The target is a bacterial lincosamide resistance protein, or possibly one domain of it.

Target sequence: MQAELVLALWTLFEENDLQVCLDGGWAVDAALGQQTRPHGDLDIALPASRVPALRQLLSGLGFDEIPQPNSSEHNFVLQDRDGAQLDVHSYELNPDGSNRSGVAYIADHLSGEGWILGHRVRCVPPDWLVRFHAGYDLDDNDWHDVRLLCERFAIQVPDDFIPFLDRHSEE

The binder is a 117-residue nanobody, which starts as: QLQLVESGGGLVQAGGSMRLSCAASGSIKNYAMGWHRQAPGKQRELVAAILGDYANYDDSVKGRFTISRDNTKNTVYLQMNSLKVEDTAVYYCARGPSLFSGEADYWGQGTQVTVSS

Predicted complex (target, then binder):
């Protein structure tokens, strides 16, 4: 998905008060203030109460749901006529900012800011982006993102990435 | 039903300028809006499209044409500069489901633009 399309969609989300927060690879590049690699999709988080309005907006832009094995009310993929994909994650928070239901976001996960083509967006903060990359089956894109975030924001590289440090220590 | 009405077409000399307008009977705010053209004996082709502040242009018009919109007036514009004889066509306003596919749900009736040498 091109940066220009991401920004166009962001502007529509804000104009329709959808309360979107960027996650995933585009959130990393937003936090870094520049695009550092190609991204195949856009990951977004928003309140479950706003999902009907999101679906109506994106249907008018030619997006249709693409069934996935793990598709649910709170996790689904929309794709436009050009093959651009939107990974949608919805949640509900309690008044204290803890997770009530849906994808396990808390208010702190949704508190960051970044820039796409010089425009301010909301995104997952760098510390949480690094933590969200931890896990099994990590690839070179995961290492690319984590390395840049850790270097820029002085974050300790998670232990899950130690094997990549041994391969890429000269980078 | 959404109605789209084009205006501003006519006869212009090569190298001249012309501005087309498209008035919509309903909101355009959340939609991709576009200008298409059809020359005699040719297929209709996408000229320019706009979503929010993002505009896309056919290579043949890039740098000469500018698409814009006024959501408060439900109006889309096409400013055409440095016009060439090959720009002669019927120009159609459209509201599409997609910015880049050239698909549209609604079409205007068209306005003739004729560029004379």

The site combines helical target residues, including A8, T11, L12, N16, L57 and L61, with the loop residues Q2, G62, R81 and D82. Numbering runs sequentially along each chain rather than following an antibody scheme. All structures and outcomes here are computed predictions, and real binding may differ.

## Mutant 1

Problem: What does A32I/E103D, in the binder's CDR1 and CDR3, do to the starting design?

Solution: Predicted binding is stronger, and this mutant becomes the baseline. A32 only grazes target L61, whereas the larger isoleucine packs against it. D103 loses the salt bridge E103 makes with target R81, while binder L99 gains a backbone hydrogen bond to target D82. This pair alone cannot show which mutation helps.

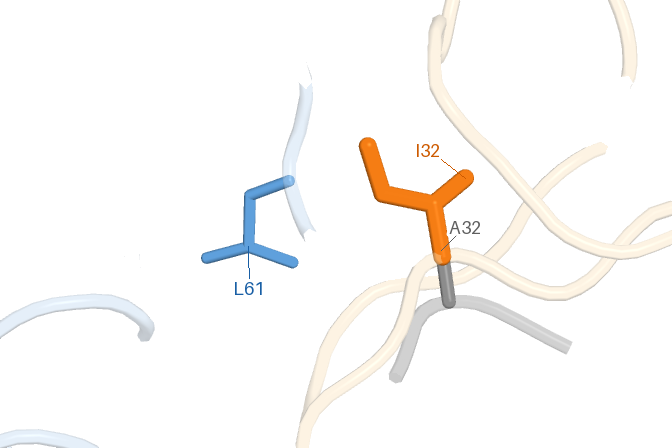
A32I beside target L61, with the old side chain gray, the new one orange and target residues blue. The close-ups each come from a single predicted structure, whose polar contacts are dashed; only those that persist from model to model count as bonds in the text.

## Mutant 2

Problem: How does S98G in CDR3 fare?

Solution: The calculation strongly disfavors it. Glycine removes the hydroxyl of a serine that hydrogen-bonds to target D82, and no reliable pose emerges. Added loop flexibility may also contribute.

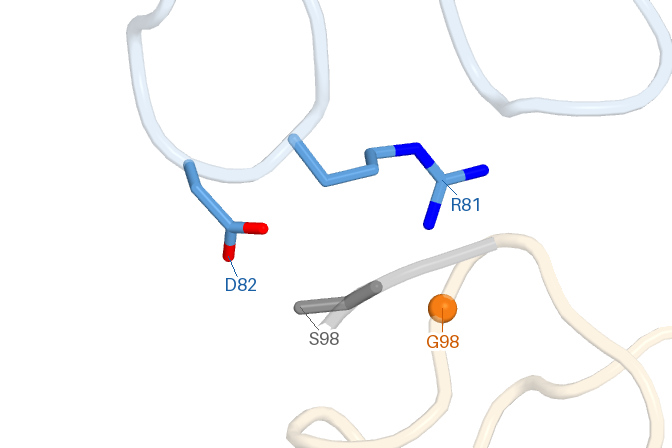
S98G overlaid on the baseline pose, near target R81 and D82.

## Mutant 3

Problem: What follows from F100R in CDR3?

Solution: Predicted affinity decreases sharply. F100 rests against target D82. Arginine could in principle pair with that acid, but the binder is no longer placed with confidence, suggesting that packing matters more here than charge.

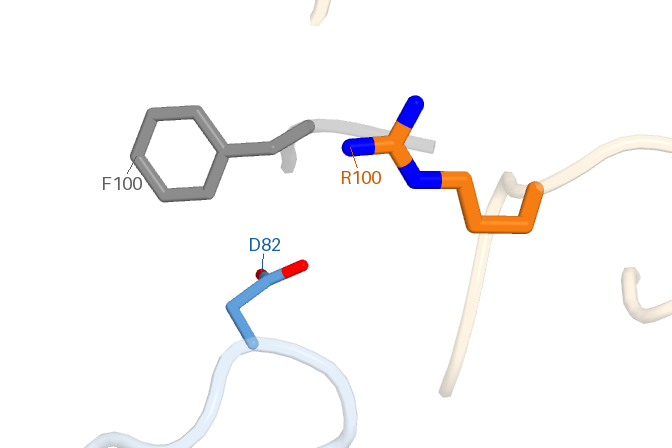
F100R overlaid on the baseline pose, near target D82.

## Mutant 4

Problem: What is the effect of L51W in CDR2?

Solution: The modelled interaction gets much weaker. Leucine makes a hydrophobic contact with target L12, while tryptophan leaves the pose uncertain, probably because its rings are too bulky.

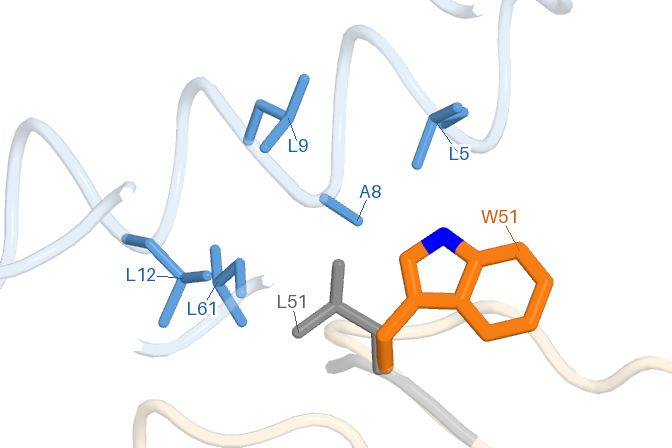
L51W overlaid on the baseline pose, among target L5, A8, L9, L12 and L61.

## Mutant 5

Problem: How does I32V in CDR1 compare with the baseline?

Solution: Predicted binding is far weaker. One carbon smaller, valine scarcely reaches target L61, and binder L99 loses its backbone hydrogen bond to target D82. This supports isoleucine's packing as a source of the gain in mutant 1.

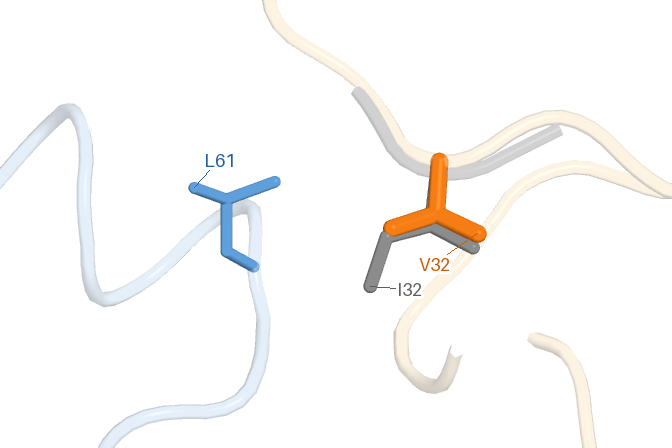
I32V beside target L61.

## Mutant 6

Problem: What happens with L51I in CDR2?

Solution: It is predicted to weaken binding greatly. Leucine's contact with target L12 gives way to an unreliable pose. The two side chains are equal in size, so the position of the branch probably matters.

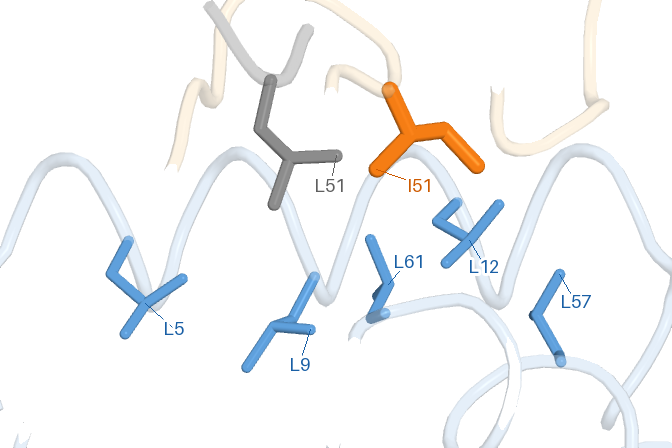
L51I among target L5, L9, L12, L57 and L61.

## Mutant 7

Problem: What does P97H/S98R do in CDR3?

Solution: Predicted affinity decreases. In the baseline, P97 lies against target R81 and S98 hydrogen-bonds to target D82. The mutant docks differently, with H97 brushing target N16 and L57, and R98 forming a salt bridge with target E15. That bridge apparently does not repay the lost contacts, though neither mutation can be blamed alone.

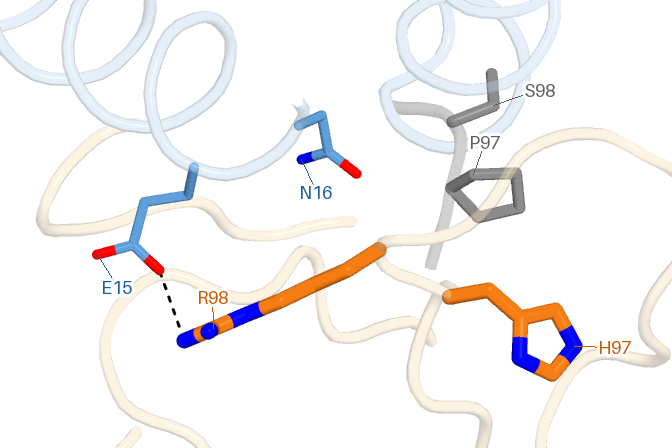
P97H/S98R near target E15 and N16, with the old binder overlaid on the new pose.

## Mutant 8

Problem: How does P97L in CDR3 fare?

Solution: Predicted affinity increases greatly, making this the new baseline. Leucine keeps proline's contact with target R81 and also packs against target G62. Its longer nonpolar side chain probably fills the space beside these loop residues better.

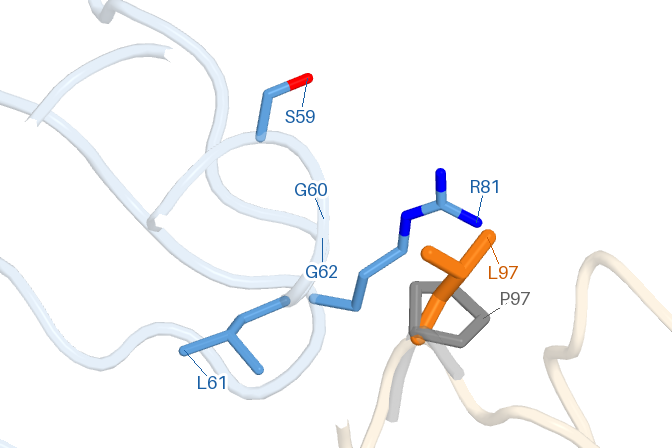
P97L beside target S59, G60, L61, G62 and R81.

## Mutant 9

Problem: What follows from L97I in CDR3?

Solution: The modelled interaction gets weaker. Both side chains lie against target G62 and R81, so the contacts do not explain the difference.

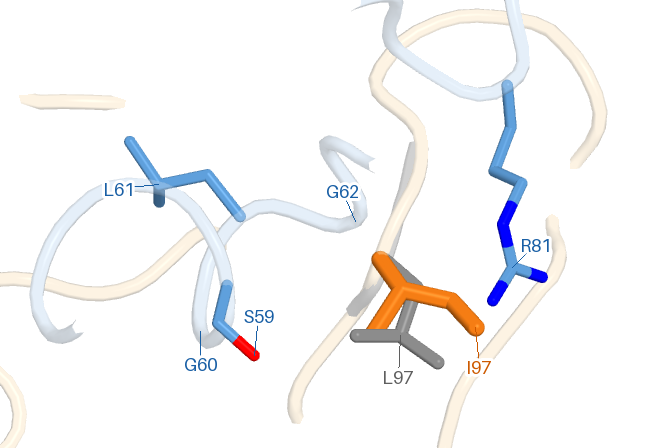
L97I beside target S59, G60, L61, G62 and R81.

## Mutant 10

Problem: What is the effect of L97G in CDR3?

Solution: Predicted binding is much weaker. Leucine's packing against target G62 and R81 dwindles to glancing contact with target L61 and R81. Binder D105 gains a salt bridge to R81, which seems a poor substitute for the missing side chain.

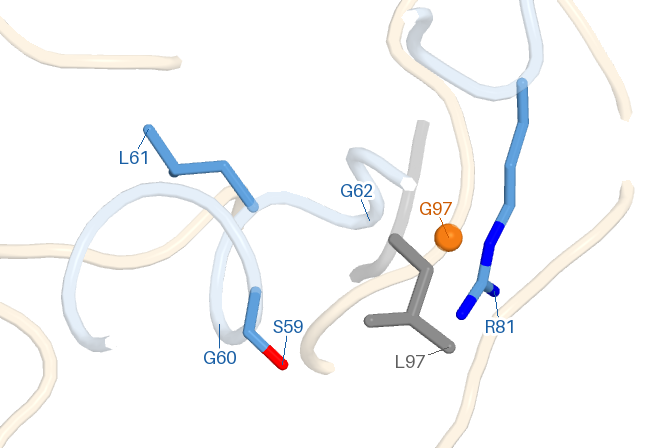
L97G beside target S59, G60, L61, G62 and R81.

## Mutant 11

Problem: What happens with D103W in CDR3?

Solution: It is heavily disfavored by the calculation. In the present baseline, which carries L97, D103 does form a salt bridge with target R81. Tryptophan yields no dependable pose, plausibly because it removes the charge and adds bulk.

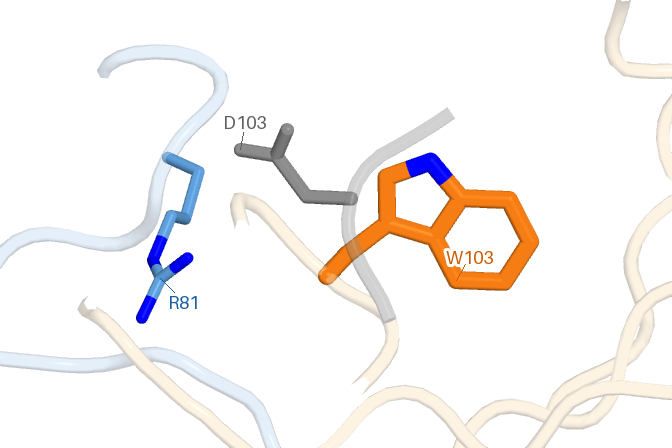
D103W overlaid on the baseline pose, near target R81.

## Mutant 12

Problem: How does N30Y in CDR1 compare with the baseline?

Solution: Predicted affinity decreases steeply. N30 hydrogen-bonds to target N16 and sits against target L57. With tyrosine the docking becomes uncertain, suggesting that this spot suits a compact polar residue.

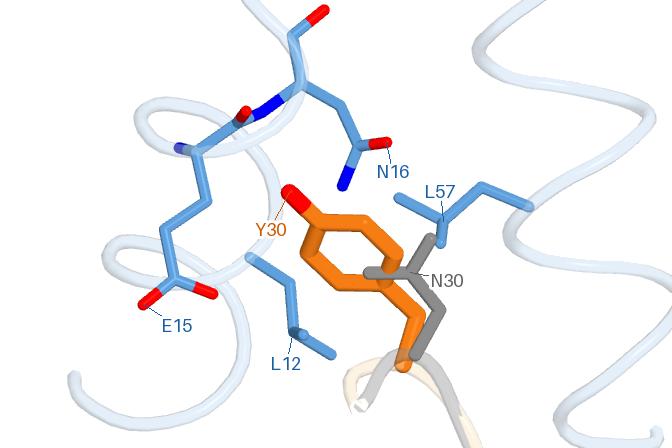
N30Y overlaid on the baseline pose, near target L12, E15, N16 and L57.

## Mutant 13

Problem: What does G52V do in CDR2?

Solution: It is predicted to strengthen binding and joins the baseline. Glycine has no lasting contact, whereas valine packs against target A8, T11 and L12. A small hydrophobic side chain appears well matched to this largely nonpolar helix face.

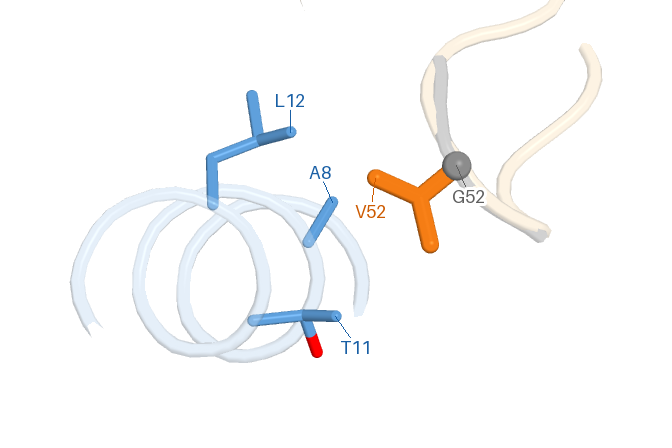
G52V beside target A8, T11 and L12.

## Mutant 14

Problem: How does F100L in CDR3 fare?

Solution: Predicted binding is weaker. Leucine retains the packing against target D82 and adds a backbone hydrogen bond to it, but binder L51 loses contact with target L61. That distant loss may outweigh the local gain.

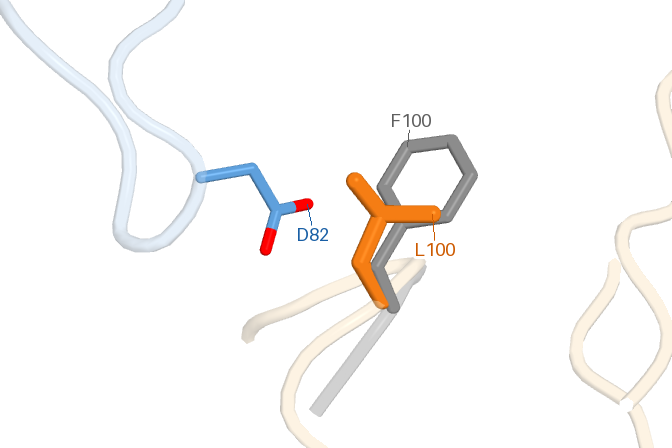
F100L beside target D82.

## Mutant 15

Problem: What follows from S98K in CDR3?

Solution: The modelled interaction gets far weaker. S98 sits against target R81 while hydrogen-bonding to target D82, and the mutant cannot be placed reliably. Lysine may be too long, or be repelled by R81.

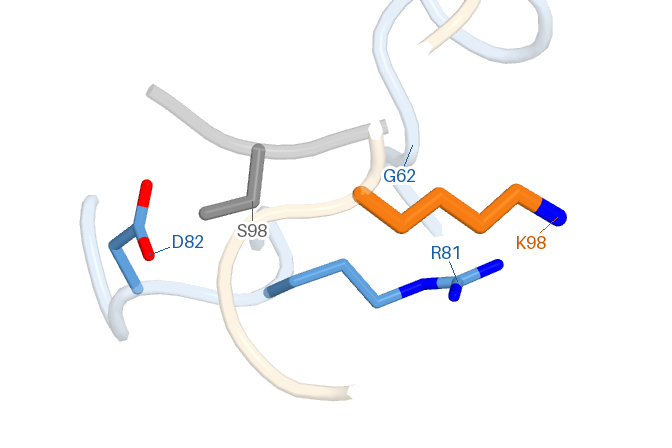
S98K overlaid on the baseline pose, near target G62, R81 and D82.

## Mutant 16

Problem: What is the effect of F100G in CDR3?

Solution: It is predicted to weaken binding severely. The ring that lies against target D82 is gone, and no convincing pose remains. Together with the arginine and leucine results, this points to a preference for a large nonpolar group.

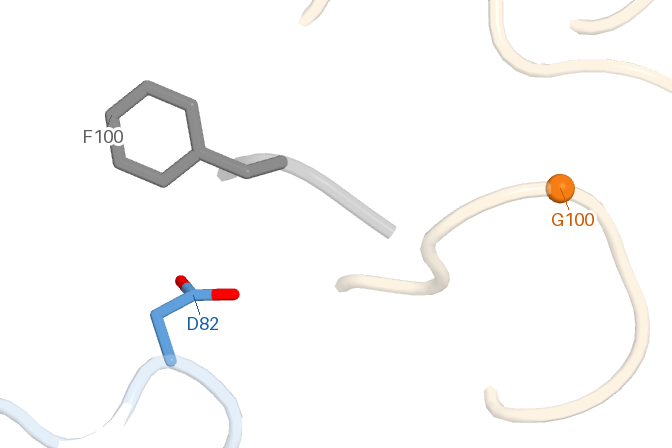
F100G overlaid on the baseline pose, near target D82.

## Mutant 17

Problem: What does L97P do in CDR3, now that binder V52 is present?

Solution: Predicted affinity decreases. Proline still touches target R81 but gives up target G62, and binder D103 loses its salt bridge to R81. Leucine may therefore help position the loop for that bridge.

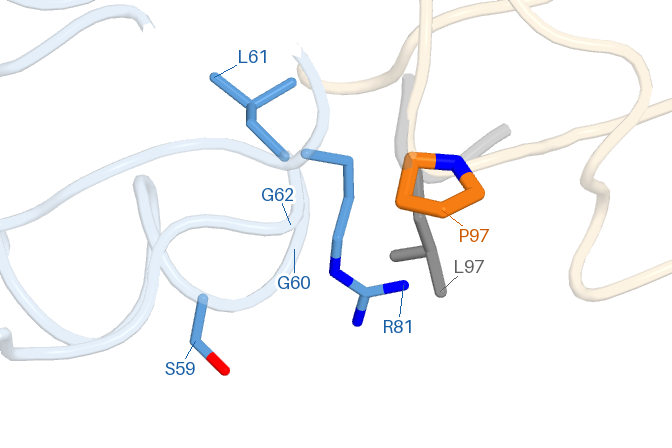
L97P beside target S59, G60, L61, G62 and R81.

## Mutant 18

Problem: What happens with S98G/D103E in CDR3?

Solution: Predicted binding is about the same, so the baseline stays. G98 only skims target L61 and D82, losing serine's packing against target R81 and its hydrogen bond to D82. E103 keeps the salt bridge to R81 and adds packing. Binder F100 and S101 gain backbone hydrogen bonds to D82, while binder L51 leaves L61. These changes seem to cancel. The contrast with mutant 2 cannot be credited to E103 alone, since L97 and V52 are also present.

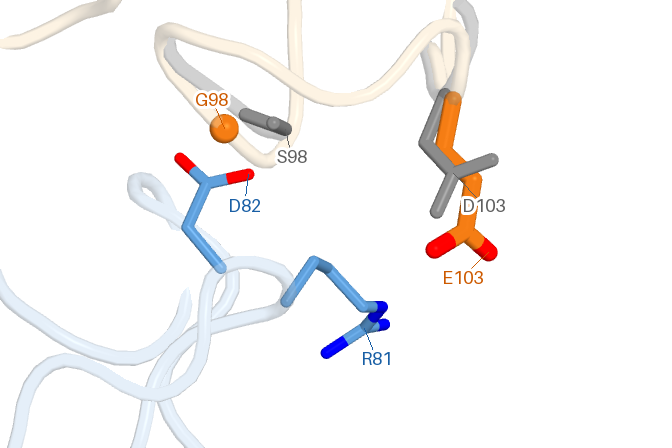
S98G/D103E beside target R81 and D82.

## The final design

The best design is mutant 13, which carries A32I/G52V/P97L/E103D. Its predicted binding is far stronger than that of the starting design, and its interface is modelled with confidence.

Final sequence: QLQLVESGGGLVQAGGSMRLSCAASGSIKNYIMGWHRQAPGKQRELVAAILVDYANYDDSVKGRFTISRDNTKNTVYLQMNSLKVEDTAVYYCARGLSLFSGDADYWGQGTQVTVSS

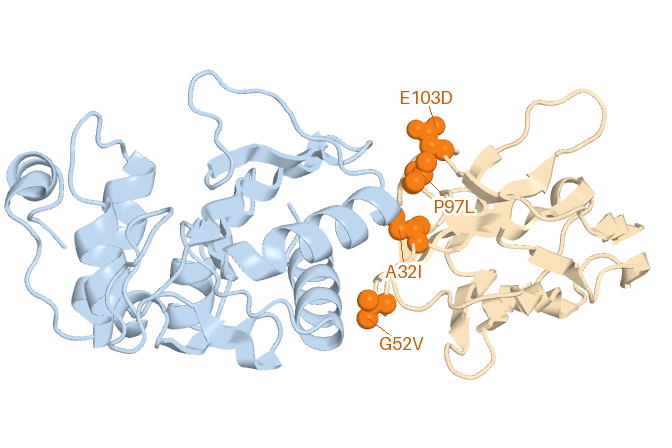
The final complex, with the target pale blue, the binder pale orange and side chains that differ from the start as orange spheres.

On the target's helices, the predictions favor closely fitted hydrophobic side chains: binder I32 against L61, binder L51 against A8, L12 and L61, and binder V52 against A8, T11 and L12. They also favor the compact, polar N30 for its hydrogen bond to target N16. Binder Y31 contacts target G60, and binder Y54 contacts target Q2, E4 and L5, though neither tyrosine is tested.

At the target's loops, they favor leucine at binder position 97 against target G62 and R81, a small residue at 98, phenylalanine at 100 against target D82, and an acid at 103 to pair with R81. Binder L99 adds a backbone hydrogen bond to D82. Serine is the safer choice at 98, since glycine is tolerated in only one of the two settings tried.

The predictions disfavor large aromatics at binder positions 30, 51 and 103, positive charge at 98 and 100, smaller side chains at 32, 97 and 100, and even isoleucine in place of leucine at 51 or 97.